# Side-chain changes in a minibinder against a MOSC domain-containing protein

The starting design was a 63-residue minibinder that rested its second and third helices against a MOSC domain-containing protein from Pseudomonadota.

Target sequence: MSGRLGGIARHDRPRGAVETLDHVSVSRELGVRGDLRGAIRPGKSGRRQVSLIEAESWQAALAALQLSADQWLPWHVRRANLLVEGIRLPREAGKVIAIGSTLRIETTCECDPCSRMDEILPGLKLALMLDWRGGVLGRVLTDGEIAIGDEVRIEE

Starting binder sequence: SRSEDLDEFERKKKELEREGGIDKRKMDMLEELMESDSEHFRKIALNILQEMIEQAKEKRRRR

Backbone model:
Amino acid sequence: MSGRLGGIARHDRPRGAVETLDHVSVSRELGVRGDLRGAIRPGKSGRRQVSLIEAESWQAALAALQLSADQWLPWHVRRANLLVEGIRLPREAGKVIAIGSTLRIETTCECDPCSRMDEILPGLKLALMLDWRGGVLGRVLTDGEIAIGDEVRIEE
Amino acid sequence: SRSEDLDEFERKKKELEREGGIDKRKMDMLEELMESDSEHFRKIALNILQEMIEQAKEKRRRR
């Protein structure tokens, strides 16, 4: 089964503005280029280096909040790096997500939503806690250049 | 009404408990949202609780 890369986002400081991109370099050393959490300090595992969210999970969380059309929020409000569409990401560590020709990301853990989600919309944190809707964390195994539309698949 | 919403919440909570329950943190968050004077936020809590019930039932069926 395969999906596609639907979005790319980064931010360079805590609570800073989110930048969305059409393409980006992703590396073992720097993660998503320019992202606050991308660089791994010596002696650290990189457990939170890259975050991925399913478009379907974001949509399901917003549907649970019964939002009107003028209350719709884009996926990058979640502040994840990568939006994937049409694929269910593994809900476990040690799996490999392949994006485009060369990028490989090893899953590490659930990206648990923080209380700031409820500052945006009451109930959003809880809606994101169901079925890992808040996303999957990982670390880069193999560098790559990625662009919106690239194929996403699970190896192994 | 608030009373009807609270009755529905208690019924669904018991149903979820029969399916194995959820962690206390999630239940506390649901209960806090149910304390709202806003019917809208109470309905959100009921909707999320229903999704948890369905997810618990689906997980049980796969065993």

All structures and binding outcomes here were computed, and none was measured in a laboratory.

The interface centred on a hydrophobic patch formed by target Leu126, Ala127, Met129 and Leu130. The binder covered it with Lys26, Met29 and Leu30 from helix 2, and Ile48, Met52 and Gln55 from helix 3. Binder Arg25 and Glu51 also touched the patch, while forming salt bridges with target Asp112 and Arg133, respectively. Earlier in helix 3, Phe41 met target Pro122, Ile44 met target Leu65, and Asn47 hydrogen-bonded to the backbone of target Ala64.

## 1. Positions 40 and 52

With serine in place of His40 and valine in place of Met52, the variant was predicted to bind about as tightly as the starting design, which remained the baseline. In helix 3, Ser40 gave up the histidine's glancing contact with target Leu65 and Gln66. The shorter Val52 reached target Leu130 but not Leu126, and binder Glu51 lost contact with Leu130. These contacts appeared dispensable.

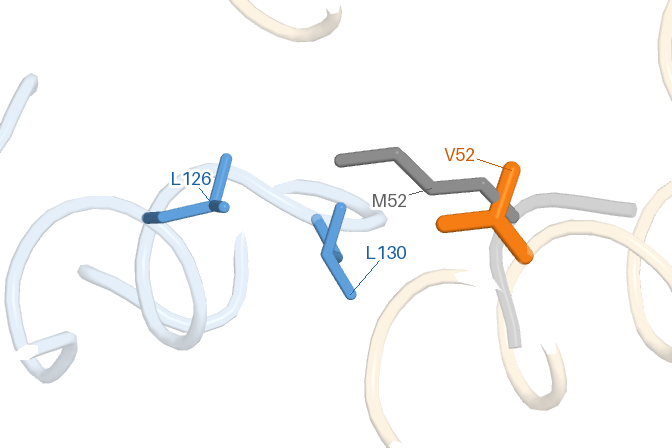
Valine (orange) in place of binder Met52 (gray), with target Leu126 and Leu130 (blue). The close-ups each come from a single predicted structure, whose polar contacts are dashed; the description keeps to bonds found in a majority of the models.

## 2. Position 30

Lysine in place of Leu30 gave a large predicted regression from the baseline. The leucine, in helix 2, had rested against target Leu126, whereas the variant could not be placed reliably on the target. A charged group was probably costly beside this hydrophobic surface.

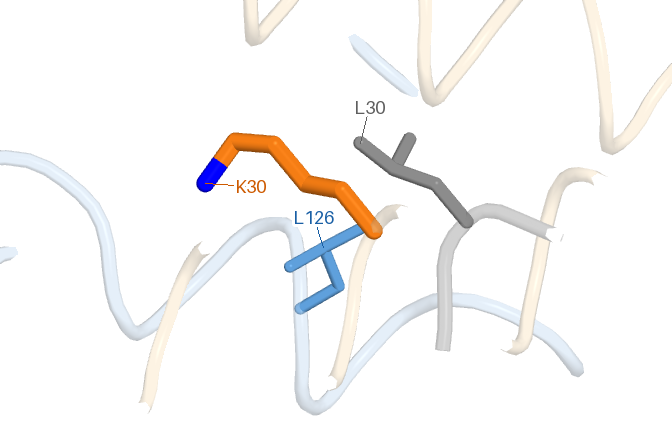
Lysine in place of binder Leu30, with target Leu126.

## 3. Positions 29 and 51

The binder carrying histidine in place of Met29 and isoleucine in place of Glu51 underperformed the baseline in modelled binding. His29 retained target Lys125 and Leu126 but lost Met129. Ile51 kept target Leu130 and traded the Arg133 salt bridge for contact with Ala64. Either loss could have contributed, as this variant did not separate them.

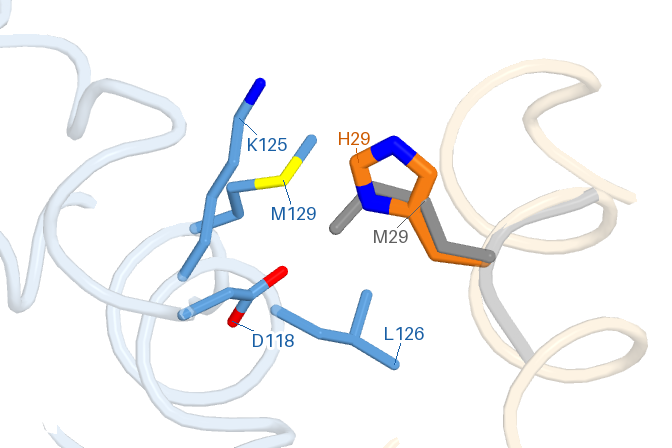
Histidine in place of binder Met29, with target Lys125, Leu126 and Met129.

## 4. Positions 26 and 29

With glutamate in place of Lys26 and phenylalanine in place of Met29, the variant was predicted to bind far more loosely than the baseline. Both original residues had touched target Leu126 and Met129, and no dependable binding arrangement emerged without them. Glutamate reverses the charge and shortens the hydrocarbon stem, while phenylalanine adds rigid bulk. Either might have disturbed the seating of helix 2.

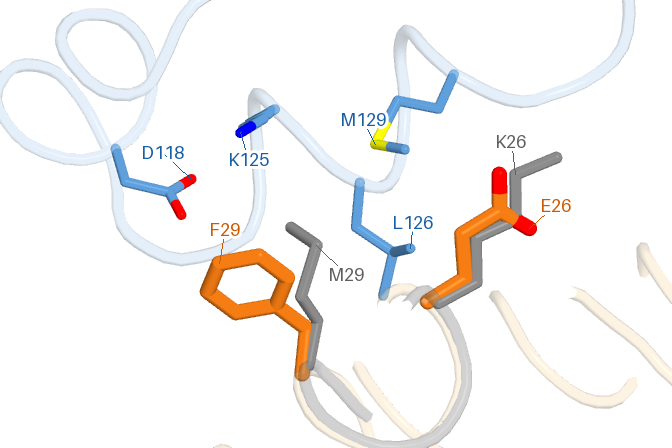
Glutamate in place of binder Lys26 and phenylalanine in place of Met29, overlaid on the earlier design's pose, with target Lys125, Leu126 and Met129.

## 5. Position 44

Valine in place of Ile44 gave a predicted improvement on the baseline and was carried forward. Although one carbon smaller, valine preserved the contact with target Leu65, and binder His40 gained a hydrogen bond to that residue's backbone. The reduced bulk may have let this part of helix 3 settle closer.

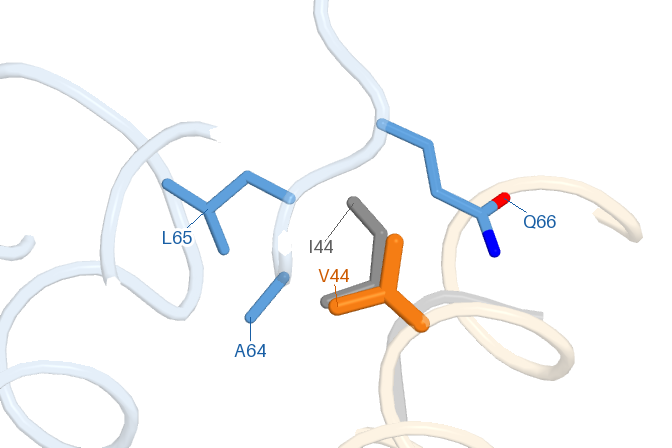
Valine in place of binder Ile44, with target Ala64, Leu65 and Gln66.

## 6. Position 47

The binder carrying glutamate in place of Asn47 fell short of the baseline in computed binding. Glu47 still touched target Ala64 but lost the backbone hydrogen bond, plausibly because a carboxylate cannot donate one as an amide can. Binder Lys43 and Val44 gained contacts with target Gln66, but binder Arg62 also approached target Arg88, a potentially repulsive pairing.

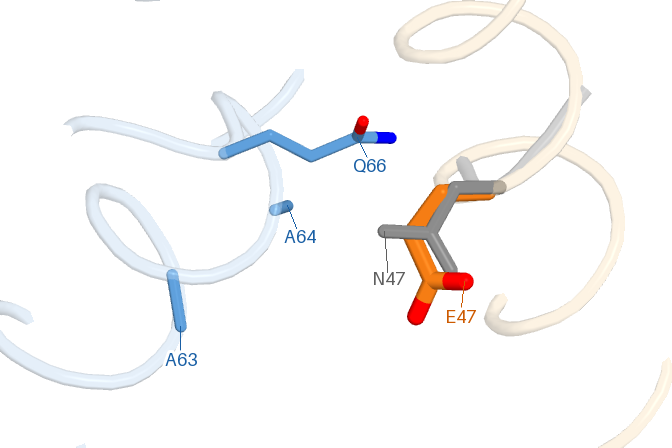
Glutamate in place of binder Asn47, with target Ala63, Ala64 and Gln66.

## 7. Position 52

With tryptophan in place of Met52, the variant was predicted to be a looser binder than the baseline. Trp52 kept target Leu126 and Leu130, while binder Lys26 lost Leu126 and binder Leu33 gained target Pro122. The large ring may have displaced helix 2, a reading consistent with the earlier tolerance of valine.

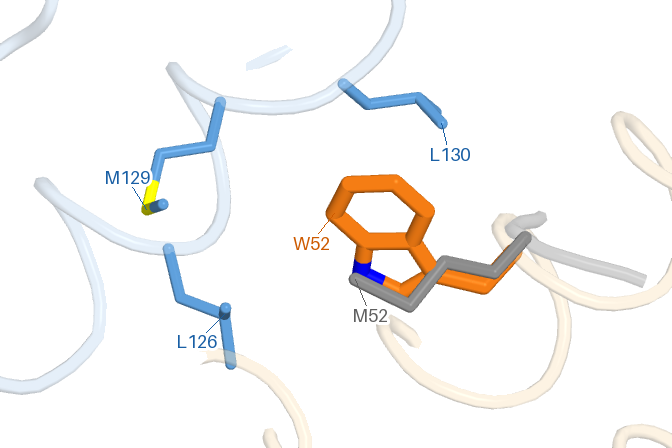
Tryptophan in place of binder Met52, with target Leu126, Met129 and Leu130.

## 8. Positions 30 and 55

Lysine in place of Leu30, together with arginine in place of Gln55, brought a steep decline from the baseline in predicted binding. Leu30 had touched target Leu126, and Gln55 target Leu130 and Asp131, but the variant's placement was uncertain. Because Lys30 alone had done similar damage, the arginine could not be judged.

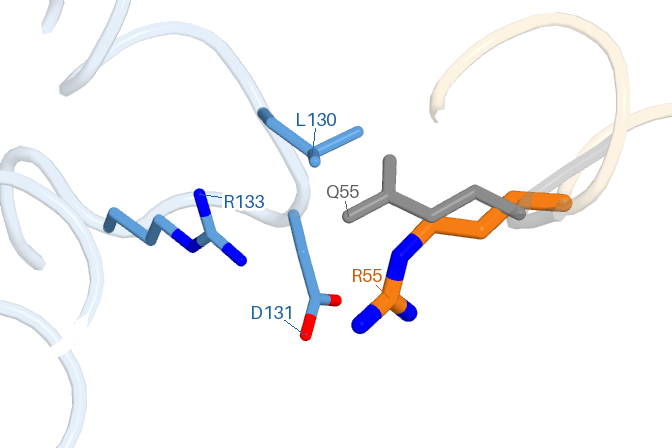
Arginine in place of binder Gln55, with target Leu130, Asp131 and Arg133.

## 9. Position 55

The binder carrying methionine in place of Gln55 outperformed the baseline in modelled binding and replaced it. Met55, late in helix 3, met target Leu130 and Asp131 as glutamine had. Binder Lys26 gained Leu130, while binder Met52 lost target Leu126. A nonpolar chain of similar length probably suited the edge of the hydrophobic patch better than an amide.

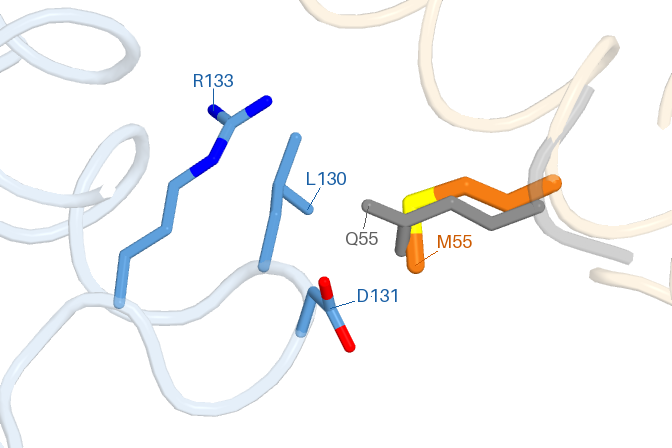
Methionine in place of binder Gln55, with target Leu130, Asp131 and Arg133.

## 10. Positions 51 and 62

With isoleucine in place of Glu51 and alanine in place of Arg62, the variant was predicted to bind about as tightly as the baseline, which was kept. Ile51 again touched target Ala64 and Leu130 without the Arg133 salt bridge, and neither residue at position 62 engaged the target consistently. This tolerance pointed to His29 as the likelier liability in variant 3.

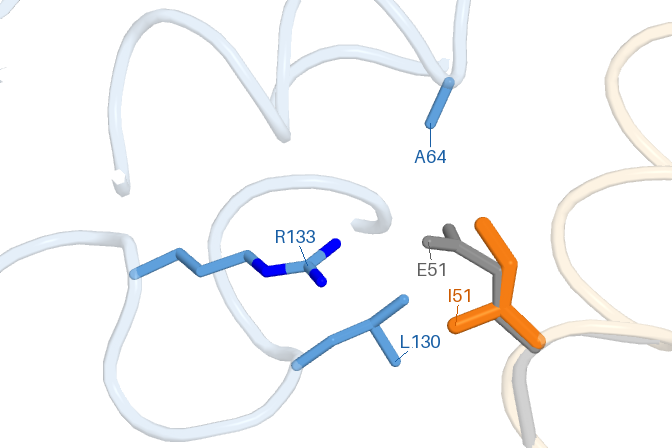
Isoleucine in place of binder Glu51, with target Ala64, Leu130 and Arg133.

## 11. Positions 30 and 41

Isoleucine in place of Leu30, with leucine in place of Phe41, improved on the baseline in predicted binding, and both changes were carried forward. Ile30 only grazed target Leu126, Leu41 kept the contact with target Pro122, and binder Ile48 gained target Leu130. The reshaped hydrophobic surface may have seated helix 3 better, but neither change could be credited from this variant alone.

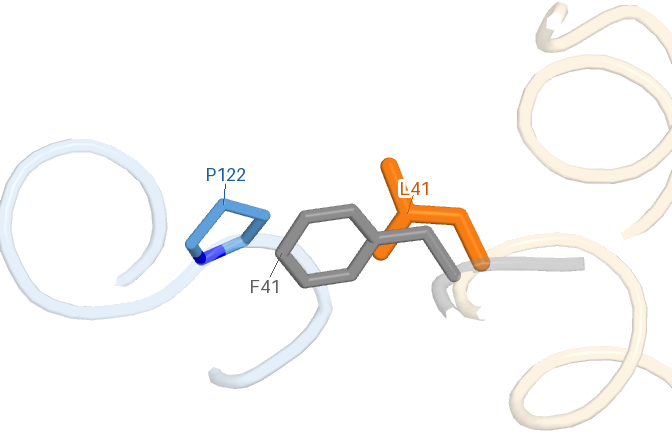
Leucine in place of binder Phe41, with target Pro122.

## 12. Positions 30 and 38

The binder carrying leucine in place of Ile30 and aspartate in place of Ser38 roughly matched the baseline in computed binding and was not adopted. Leu30 restored fuller contact with target Leu126, and binder Leu33 reached target Gly123. Loop position 38 had no persistent target contact before or after. The neutral return to leucine suggested that the preceding gain owed more to Leu41.

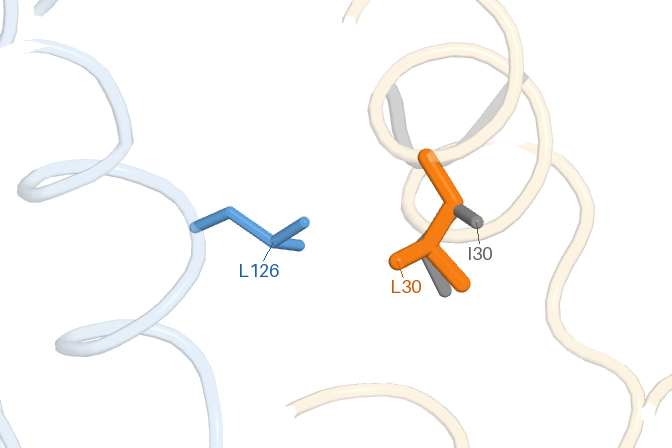
Leucine in place of binder Ile30, with target Leu126.

## 13. Positions 29 and 30

With isoleucine in place of Met29 and leucine in place of Ile30, predicted binding was about as tight as in the baseline, which stood. Ile29 lost target Lys125 but held Leu126 and Met129, while Leu30 again sat against Leu126. Unlike histidine, isoleucine preserved the Met129 contact, which may matter more than that with Lys125.

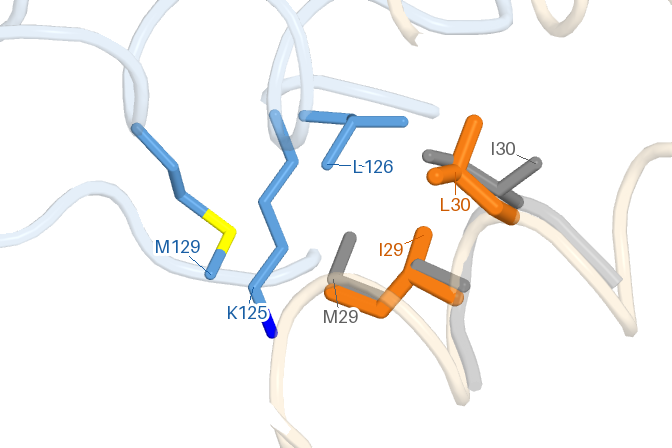
Isoleucine in place of binder Met29 and leucine in place of Ile30, with target Lys125, Leu126 and Met129.

## 14. Positions 48 and 51

Leucine in place of Ile48, with isoleucine in place of Glu51, made no clear difference to predicted binding, and the baseline was retained. Leu48 held target Leu126 and Ala127 but lost Leu130, which Ile51 still touched despite losing the salt bridge. Contacts gained by binder Ile30 and Leu33, with target Leu126 and Gly123 respectively, may have compensated.

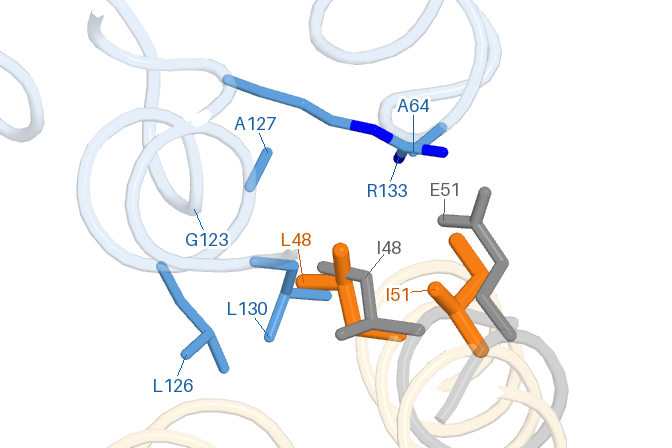
Leucine in place of binder Ile48 and isoleucine in place of Glu51, with target Leu126, Ala127, Leu130 and Arg133.

## 15. Positions 30 and 40

The binder carrying lysine in place of Ile30 and tyrosine in place of His40 greatly underperformed the baseline in modelled binding. Tyr40 kept the hydrogen bond to the backbone of target Leu65 but lost Gln66. Lys30 reached target Leu126, yet binder Lys26 lost Leu126 and Leu130, and binder Ile48 also lost Leu130. Earlier variants made the lysine the likelier cause, although the tyrosine was not tested separately.

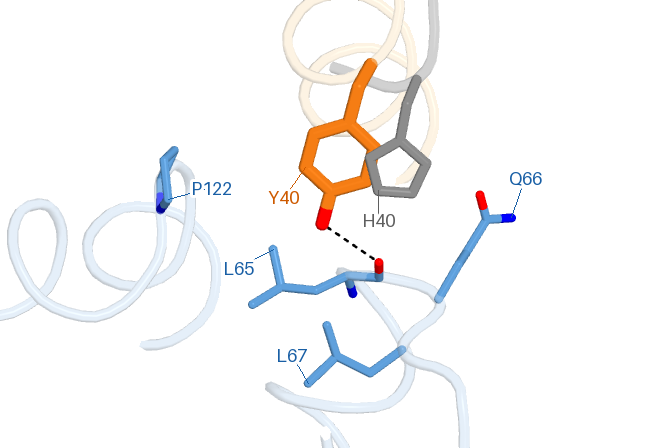
Tyrosine in place of binder His40, with target Leu65, Gln66, Leu67 and Pro122.

## 16. Position 51

With isoleucine in place of Glu51 as its only change, the variant was predicted to bind about as tightly as the baseline and did not replace it. Ile51 kept target Leu130 and lost the Arg133 salt bridge, while binder Asn47 gained target Gln66. The bridge apparently offered little advantage over a hydrophobic side chain.

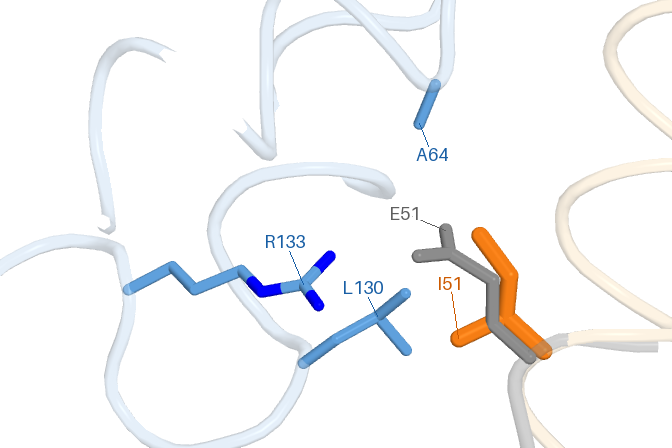
Isoleucine in place of binder Glu51, with target Ala64, Leu130 and Arg133.

## Final design and target preferences

The best design combined Ile30, Leu41, Val44 and Met55. It was predicted to bind far better than the starting design, through a confidently modelled interface.

Final binder sequence: SRSEDLDEFERKKKELEREGGIDKRKMDMIEELMESDSEHLRKVALNILQEMIEMAKEKRRRR

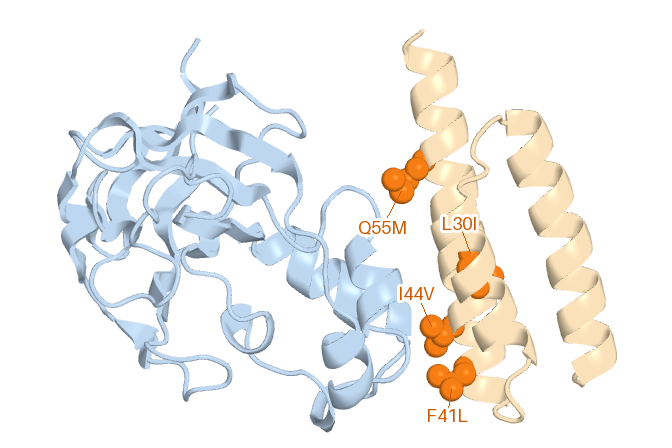
The final complex, with the target pale blue, the binder pale orange and side chains differing from the start as orange spheres.

The predictions favored moderately sized nonpolar side chains over the target's Leu126–Leu130 patch: methionine or isoleucine at binder position 29, leucine or isoleucine at 30 and 48, methionine or valine at 52, and methionine at 55, which ended up against neighbouring target Asp131. Binder Arg25 and Lys26 completed this surface, with Arg25 bridging to target Asp112, while position 51 accepted glutamate or isoleucine.

Toward target Pro122 and Leu65, the predictions favored the smaller hydrophobic residues Leu41 and Val44, alongside hydrogen bonds from binder His40 and Asn47 to the target backbone. They disfavored glutamate at 47, tryptophan at 52 and, less certainly, histidine at 29. The changes most strongly disfavored were lysine at 30 and the combination of glutamate at 26 with phenylalanine at 29.